The chemical problem at this site is to satisfy two kinds of surface at once: an exposed strand whose backbone needs hydrogen-bond partners, and a neighboring helix that mixes aromatic, aliphatic and polar side chains. The target is a Type 1 glutamine amidotransferase-like domain-containing protein from Vagococcus, and the binder is an 87-residue minibinder. All structures and binding outcomes here are computed, not measured.

Target sequence: MRNLDRQLVLISGGGFSTETEAYIDSFALNLCPKKEKKTLVFIPTASHDAINYIEKFHHTFREHDTYHLTKDELKNVELLETADLIYIGGGNTHYMLDTWRETGFDQRLIKMYEKGKVIVGISAGAVCWFTDVFENNQSFKGLGILKGSLCPHYESNEKESILYNEWESQSSDIIHYKLSNNENLHIINERIISKITVL

Starting binder: MDEMLKIVPLDNGKKIAVRVKPRRSEDGDLQYIIRVKVVPLDDDEGLIFDDDNYEPVVGIVEVLEADSDEQVMEIVDNVIENVKTVN

Co-folded model of the target and the binder:
Amino acid sequence: MRNLDRQLVLISGGGFSTETEAYIDSFALNLCPKKEKKTLVFIPTASHDAINYIEKFHHTFREHDTYHLTKDELKNVELLETADLIYIGGGNTHYMLDTWRETGFDQRLIKMYEKGKVIVGISAGAVCWFTDVFENNQSFKGLGILKGSLCPHYESNEKESILYNEWESQSSDIIHYKLSNNENLHIINERIISKITVL
Amino acid sequence: MDEMLKIVPLDNGKKIAVRVKPRRSEDGDLQYIIRVKVVPLDDDEGLIFDDDNYEPVVGIVEVLEADSDEQVMEIVDNVIENVKTVN
Repeated sequence: MRNLDRQLVLISGGGFSTETEAYIDSFALNLCPKKEKKTLVFIPTASHDAINYIEKFHHTFREHDTYHLTKDELKNVELLETADLIYIGGGNTHYMLDTWRETGFDQRLIKMYEKGKVIVGISAGAVCWFTDVFENNQSFKGLGILKGSLCPHYESNEKESILYNEWESQSSDIIHYKLSNNENLHIINERIISKITVL
Repeated sequence: MDEMLKIVPLDNGKKIAVRVKPRRSEDGDLQYIIRVKVVPLDDDEGLIFDDDNYEPVVGIVEVLEADSDEQVMEIVDNVIENVKTVN
């Protein structure tokens, strides 16, 4: 049977990107259809296609068939269609969304989500799924799949978290989710099904 | 579903202990707290989960919504498989 559920794994600050633990990445992989080698596609746009980040992805998941799409490759629909898992890297959210909107990748990614591809996103790759994004003391619209906003890397005494809390006080009509670095969300069909804390 | 404990031996002299405990949200929604730890096979005290002390818990999964007890148990099974993978 095909899995028709739409699934996101939203990572605040864990997993391979930060070299902190392997649990959340394994969790996301286990959501995919069972097979020995999965096809994994990395989207490093938020980091400006940072070479070391791309190399780390390929190394970390080398037991599988790994690929990436740089900014100039975002129109490769065929690779997205074959993916079992799409992994969205962290970095600058505003730049990533601008780049995606210029190339139409935002609409292609949403289509893959709607088809039930397992999608994993860390930091920028997590927050971009919400209607509202606050980053670097500015607010803007995300992909609009999830209602509200998400502050990743949340620590009450850190500058960006303090600015987020100030924005929250001025935007009480928006739902404000906050995740510490070791916290993650599993989303099924636009509902937050579980919060996963890796200790 | 009612509180439960699941124990899965590993082949390295340890075992996985997973406790599922129901809770109610402020709005009255049924939720579950899943705590998992890895302890020695012969450690009976390690089977006790202290809600006020997270050591030696290696992970917490808060199930905020579930359509059935079956979905909760699928999450539990995934937790066990993920712990096996990284241990």

The binder's fourth strand and the loop after it pair with the target's backbone from I193 to L199, while the binder's helix lies against target A22, Y23, S26, F27 and N30. Each mutant is built on the working design, meaning the best so far, and compared with it.

## Mutant 1: E65Y+N78L

The model says E65Y+N78L strengthens the interface. In the loop, Y65 trades a salt bridge with target R191 for a hydrogen bond and adds packing on target I193. On the helix, N78 only grazed target L31, whereas L78 packs against target F27, N30 and L31, plausibly covering a greasy patch. Either swap could be responsible, and both enter the working design.

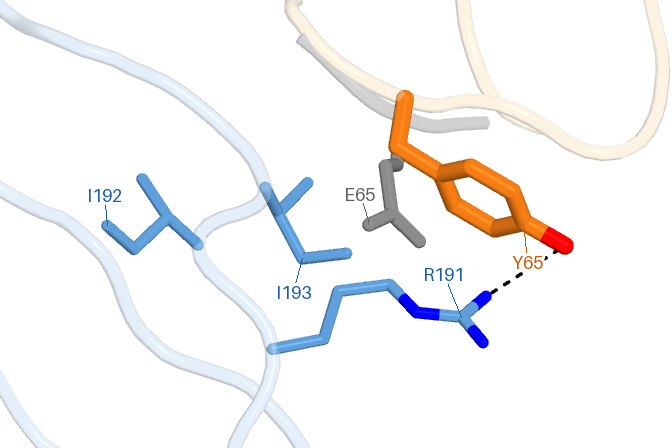
E65Y beside target R191, I192 and I193, with the old side chain gray, the new one orange and target residues blue. The close-ups each come from a single predicted structure, whose polar contacts are dashed; the text follows the consensus of the predictions, so the two can differ.

## Mutant 2: I60E+E62G

Next is I60E+E62G, and the predicted call is reduced binding. Both strand positions keep their backbone hydrogen bonds, but E60 loses the packing on target L199, and G62 loses the packing and salt bridge with target K195. Backbone pairing alone apparently cannot make up for that.

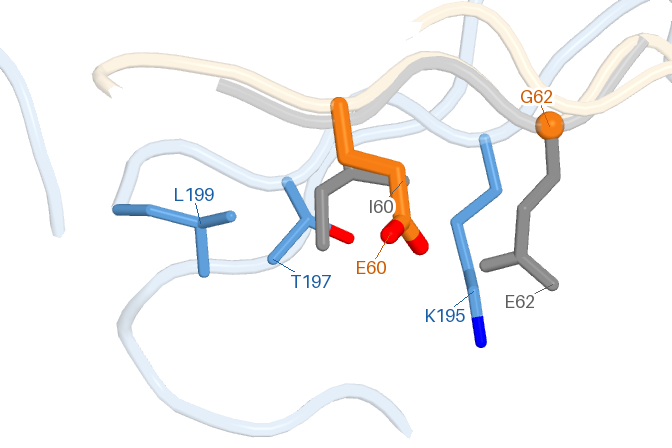
I60E and E62G with target K195, T197 and L199.

## Mutant 3: E62V+L78A

When the binder takes E62V+L78A, what follows is a large predicted impairment. Valine suits a strand but cannot pair with the charge of target K195, and alanine is too short to hold target F27, N30 and L31. Both halves of the interface give something up.

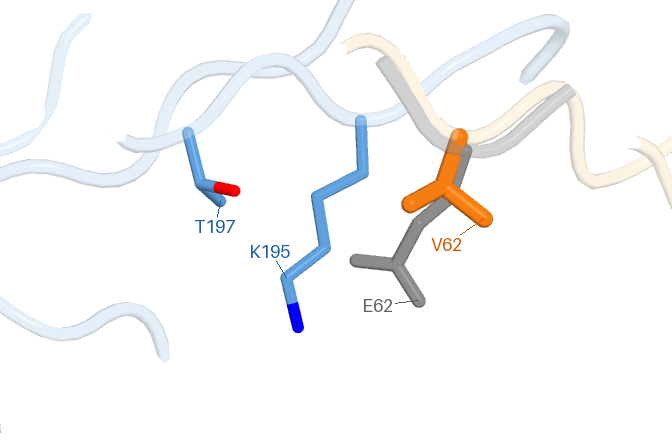
E62V with target K195 and T197.

## Mutant 4: Y65W+E74V

Judged against the working design, Y65W+E74V confers essentially no change in predicted binding. W65 still packs on target R191 and I193 but loses the hydrogen bond to R191. On the helix, V74 drops a salt bridge to target R2. Neither polar contact looks essential, and the working design stands.

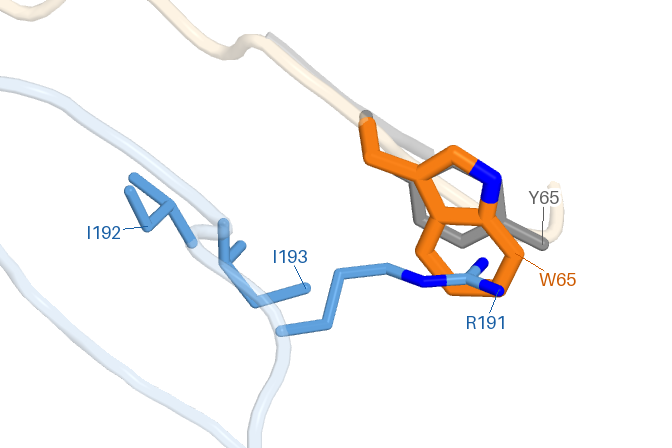
Y65W with target R191, I192 and I193.

## Mutant 5: E62R+Y65D

Should the binder carry E62R+Y65D, its affinity is expected to fall sharply. R62 puts a positive charge beside target K195, turning attraction into likely repulsion. D65 forms a salt bridge with target R191 but gives up the ring's packing. I suspect the charge reversal most, though it is not isolated.

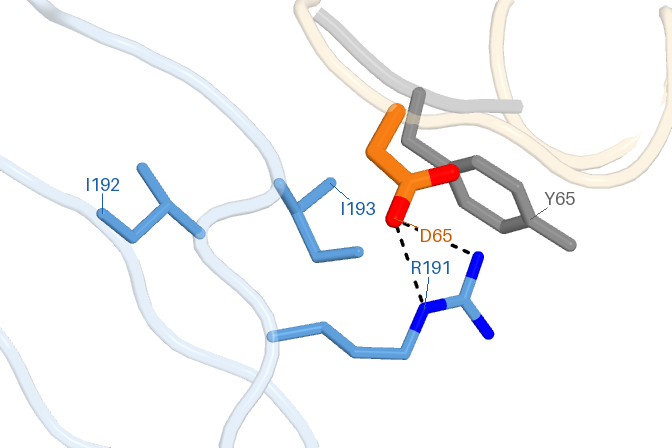
Y65D with target R191, I192 and I193.

## Mutant 6: V57A+E81Y

Computed for V57A+E81Y: roughly unaltered binding. Shortening loop residue 57 nearly removes its contact with target L199, while Y81 on the helix packs on target N30, which glutamate only brushed. The effects may cancel, or both may be small.

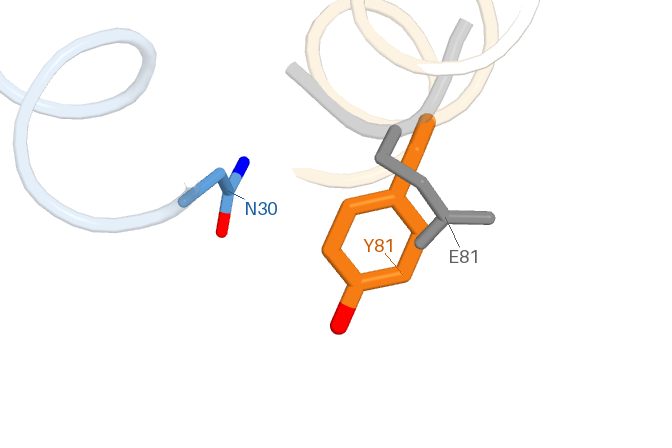
E81Y with target N30.

## Mutant 7: I60S+L64D

The model says I60S+L64D greatly weakens the interface. S60 loses the packing on target L199. D64 keeps its backbone hydrogen bond to target I193, but the binder's Y65 loses its own, and E62 stops packing on target K195. Replacing leucine with a charge may unsettle this end of the pairing.

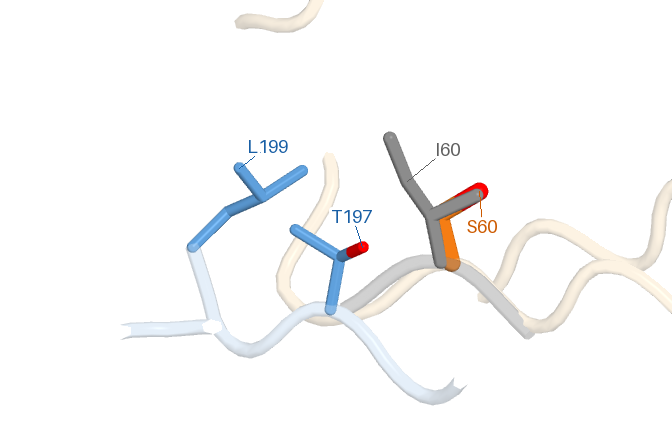
I60S with target T197 and L199.

## Mutant 8: E62W+V83M

For E62W+V83M, the predicted call is reduced binding. W62 packs on target K195 but offers no salt bridge, and M83 on the helix turns a glancing contact with target Y23 into real packing. Added bulk seems a poor substitute for the charge pair.

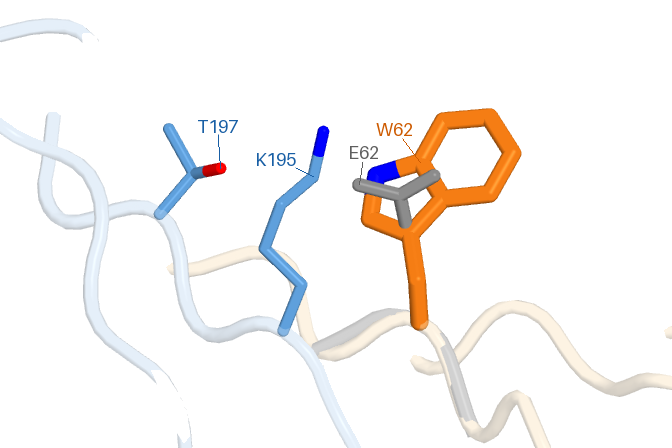
E62W with target K195 and T197.

## Mutant 9: Y54F+E74R

Changing the binder by Y54F+E74R has no clear net effect on predicted binding. Loop residue 54 goes from no steady contact to skimming target L199. R74 loses the salt bridge to target R2, which again looks dispensable.

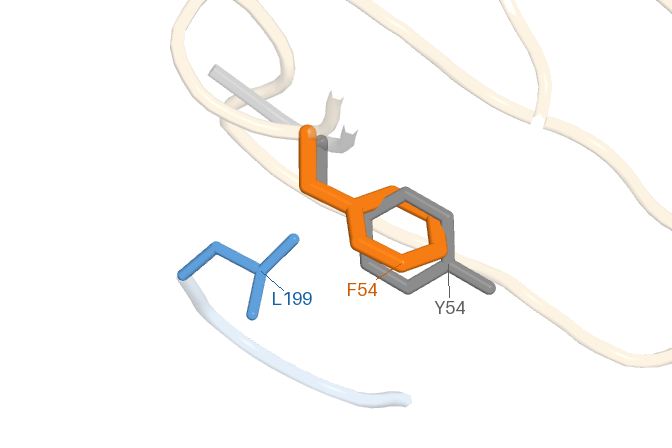
Y54F with target L199.

## Mutant 10: E62L+N82F

Against the working design, E62L+N82F confers much weaker predicted binding. L62 keeps only its backbone bond to target K195. On the helix, F82 packs on target Y23, S26 and F27 but cannot make asparagine's hydrogen bond to target N30. The binder's V58 and Y65 also lose backbone bonds, so the ring may be prying the partners apart.

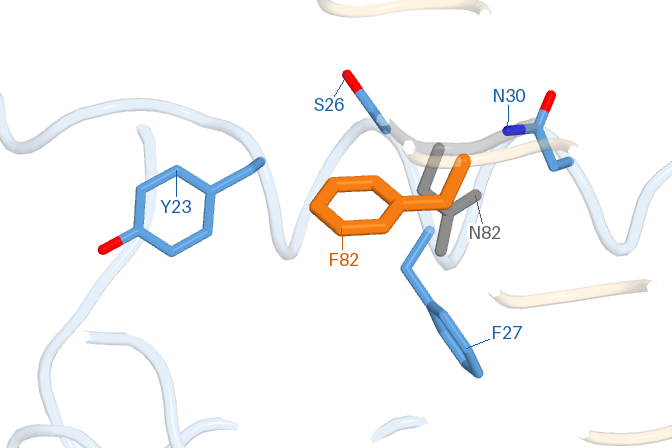
N82F with target Y23, S26, F27 and N30.

## Mutant 11: A17L+V79I

With A17L+V79I, affinity is expected to hold about steady. Position 17, on the second strand, makes no steady target contact either way, and helix position 79 only grazes target Y23 before and after. The extra carbons find little target surface to cover.

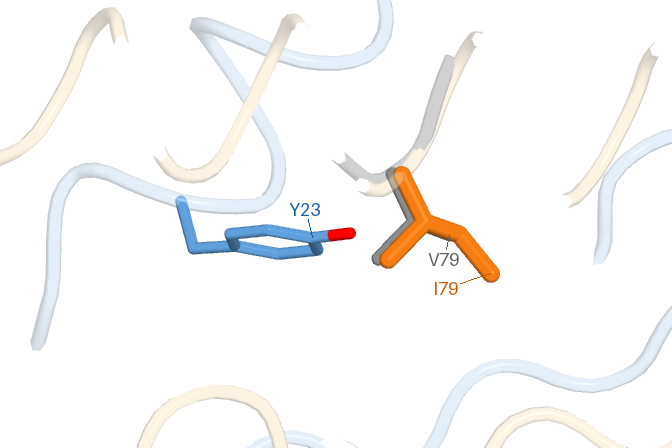
V79I with target Y23.

## Mutant 12: L78E+V83A

Computed for L78E+V83A: far weaker binding. The binder can no longer be placed reliably, so its new contacts are unknown. V83 had only brushed target Y23, so the likelier cause is putting a carboxylate where leucine covered target F27 and L31.

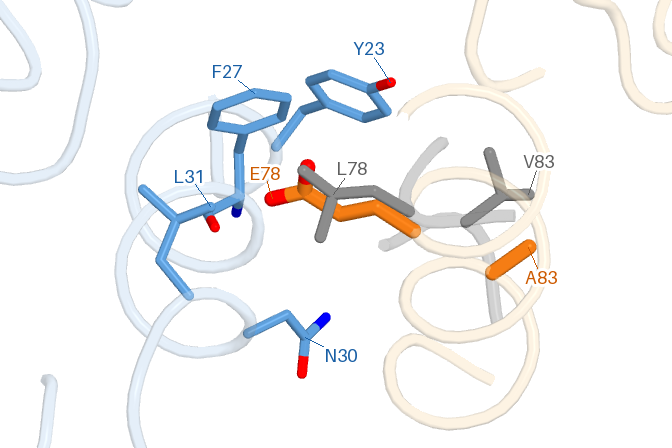
L78E and V83A, laid onto the earlier design's pose, with target Y23, F27, N30 and L31.

## Mutant 13: L78H+N82Q

The model says L78H+N82Q weakens the interface severely. H78 keeps leucine's packing partners and adds a hydrogen bond to the backbone of target F27. Q82 trades the bond to target N30 for one to the backbone of target Y23. These contacts do not explain the drop, though burying a polar ring or fitting a longer amide could be costly.

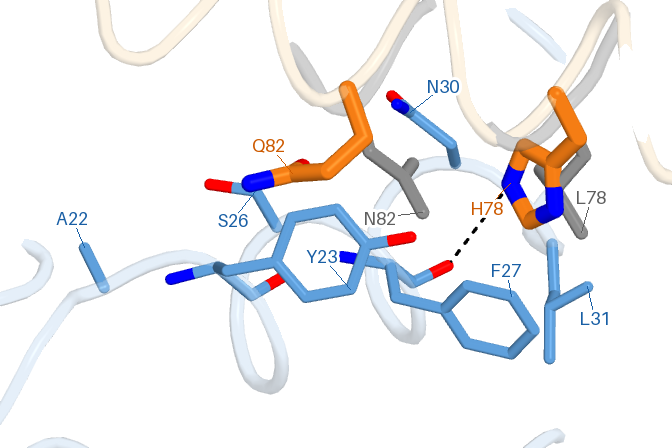
L78H and N82Q with target Y23, S26, F27, N30 and L31.

## Mutant 14: I60T+Y65E

On I60T+Y65E, the predicted call is little change in binding. T60 loses the packing on target L199, while E65 regains the salt bridge to target R191 and leaves the side chain of target I193. This suggests that N78L supplied most of the gain in mutant 1, and that the partner swaps mattered more than position 60 in mutants 2 and 7.

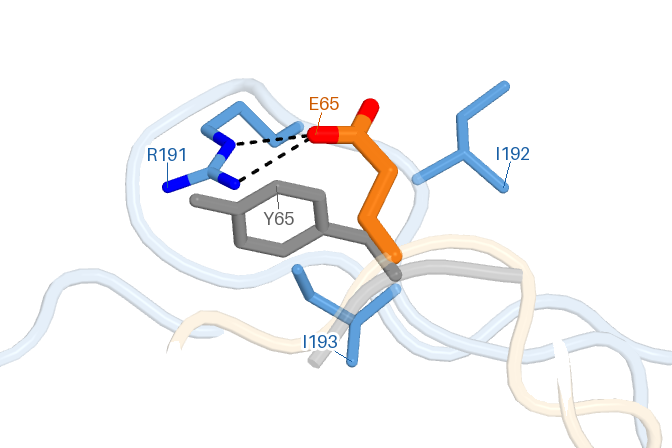
Y65E with target R191, I192 and I193.

## Mutant 15: E62A+E74K

The binder takes E62A+E74K, and predicted binding is impaired. A62 loses the packing and salt bridge with target K195, and K74 loses the salt bridge with target R2. Since other mutants tolerate that second loss, position 62 is the probable cause.

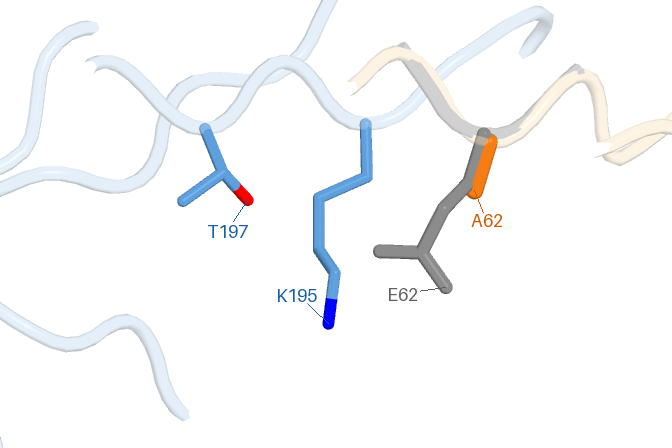
E62A with target K195 and T197.

## Mutant 16: E62N+L64A

Relative to the working design, E62N+L64A confers greatly diminished predicted binding. Both positions lose their backbone hydrogen bonds, to target K195 and I193 respectively, and the salt bridge goes too. Only light contacts remain, as though this end of the strand has peeled away.

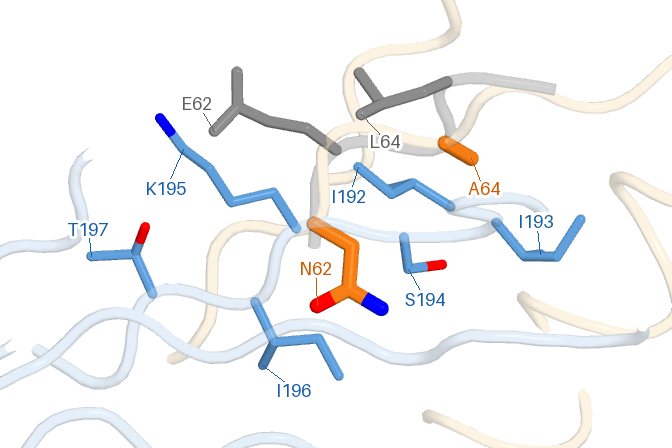
E62N and L64A with target I193, S194 and K195.

## Mutant 17: V18A+G59L

Should the binder carry V18A+G59L, its affinity is predicted to rise substantially. Position 18, on the second strand, has no steady target contact either way. On the pairing strand, G59 only grazed target T197 and L199, but L59 packs on target Y23 and V198, and the binder's V58 now reaches Y23 too. Leucine probably fills a gap between the target's helix and strand, although an indirect contribution from V18A cannot be excluded. Both swaps are kept.

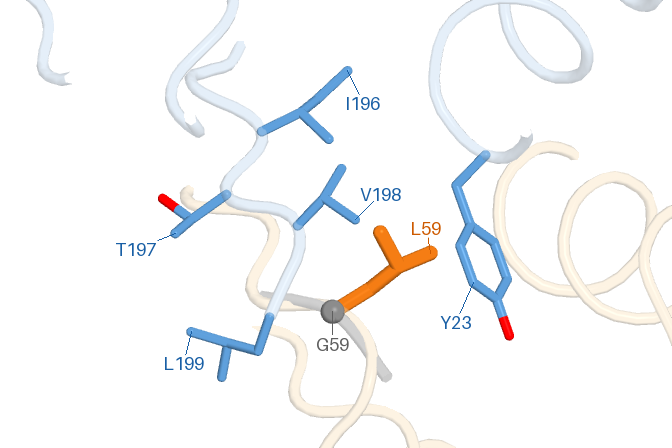
G59L with target Y23, T197, V198 and L199.

## What the predictions favor

The best design is mutant 17, carrying V18A+G59L+E65Y+N78L. Its modelled interface is confident, and its predicted binding is far better than the starting binder's.

Final binder: MDEMLKIVPLDNGKKIAARVKPRRSEDGDLQYIIRVKVVPLDDDEGLIFDDDNYEPVVLIVEVLYADSDEQVMEIVDLVIENVKTVN

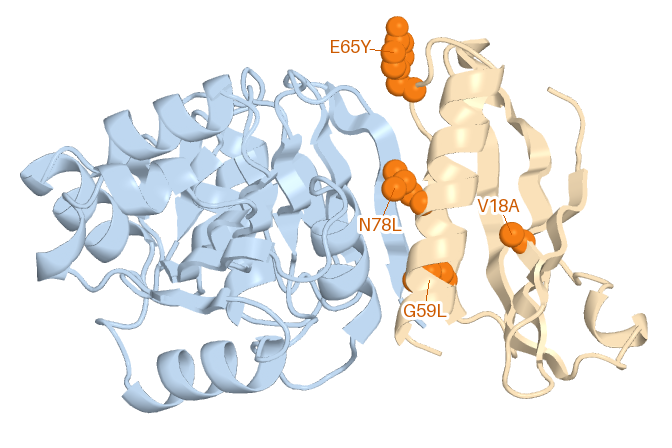
The final complex, with the target pale blue, the binder pale orange and side chains that differ from the start as orange spheres.

The predictions favor backbone pairing from binder positions 58, 60, 62, 64 and 65 to the target's strand, supported by two leucines: L59 against target Y23 and V198, and L78 against target F27 and L31. They also favor glutamate at 62, opposite target K195, since every mutant replacing it fares worse. Keeping L64 and the small, hydrogen-bonding N82 looks prudent, though all this evidence comes from paired swaps.

Binder position 65 accepts tyrosine, tryptophan or glutamate beside target R191, and positions 54, 57, 74, 79 and 81 tolerate the swaps tried. What this target appears to penalize is an uncharged or positive side chain at 62, a tiny, polar or charged one at 78, and probably extra bulk at 82.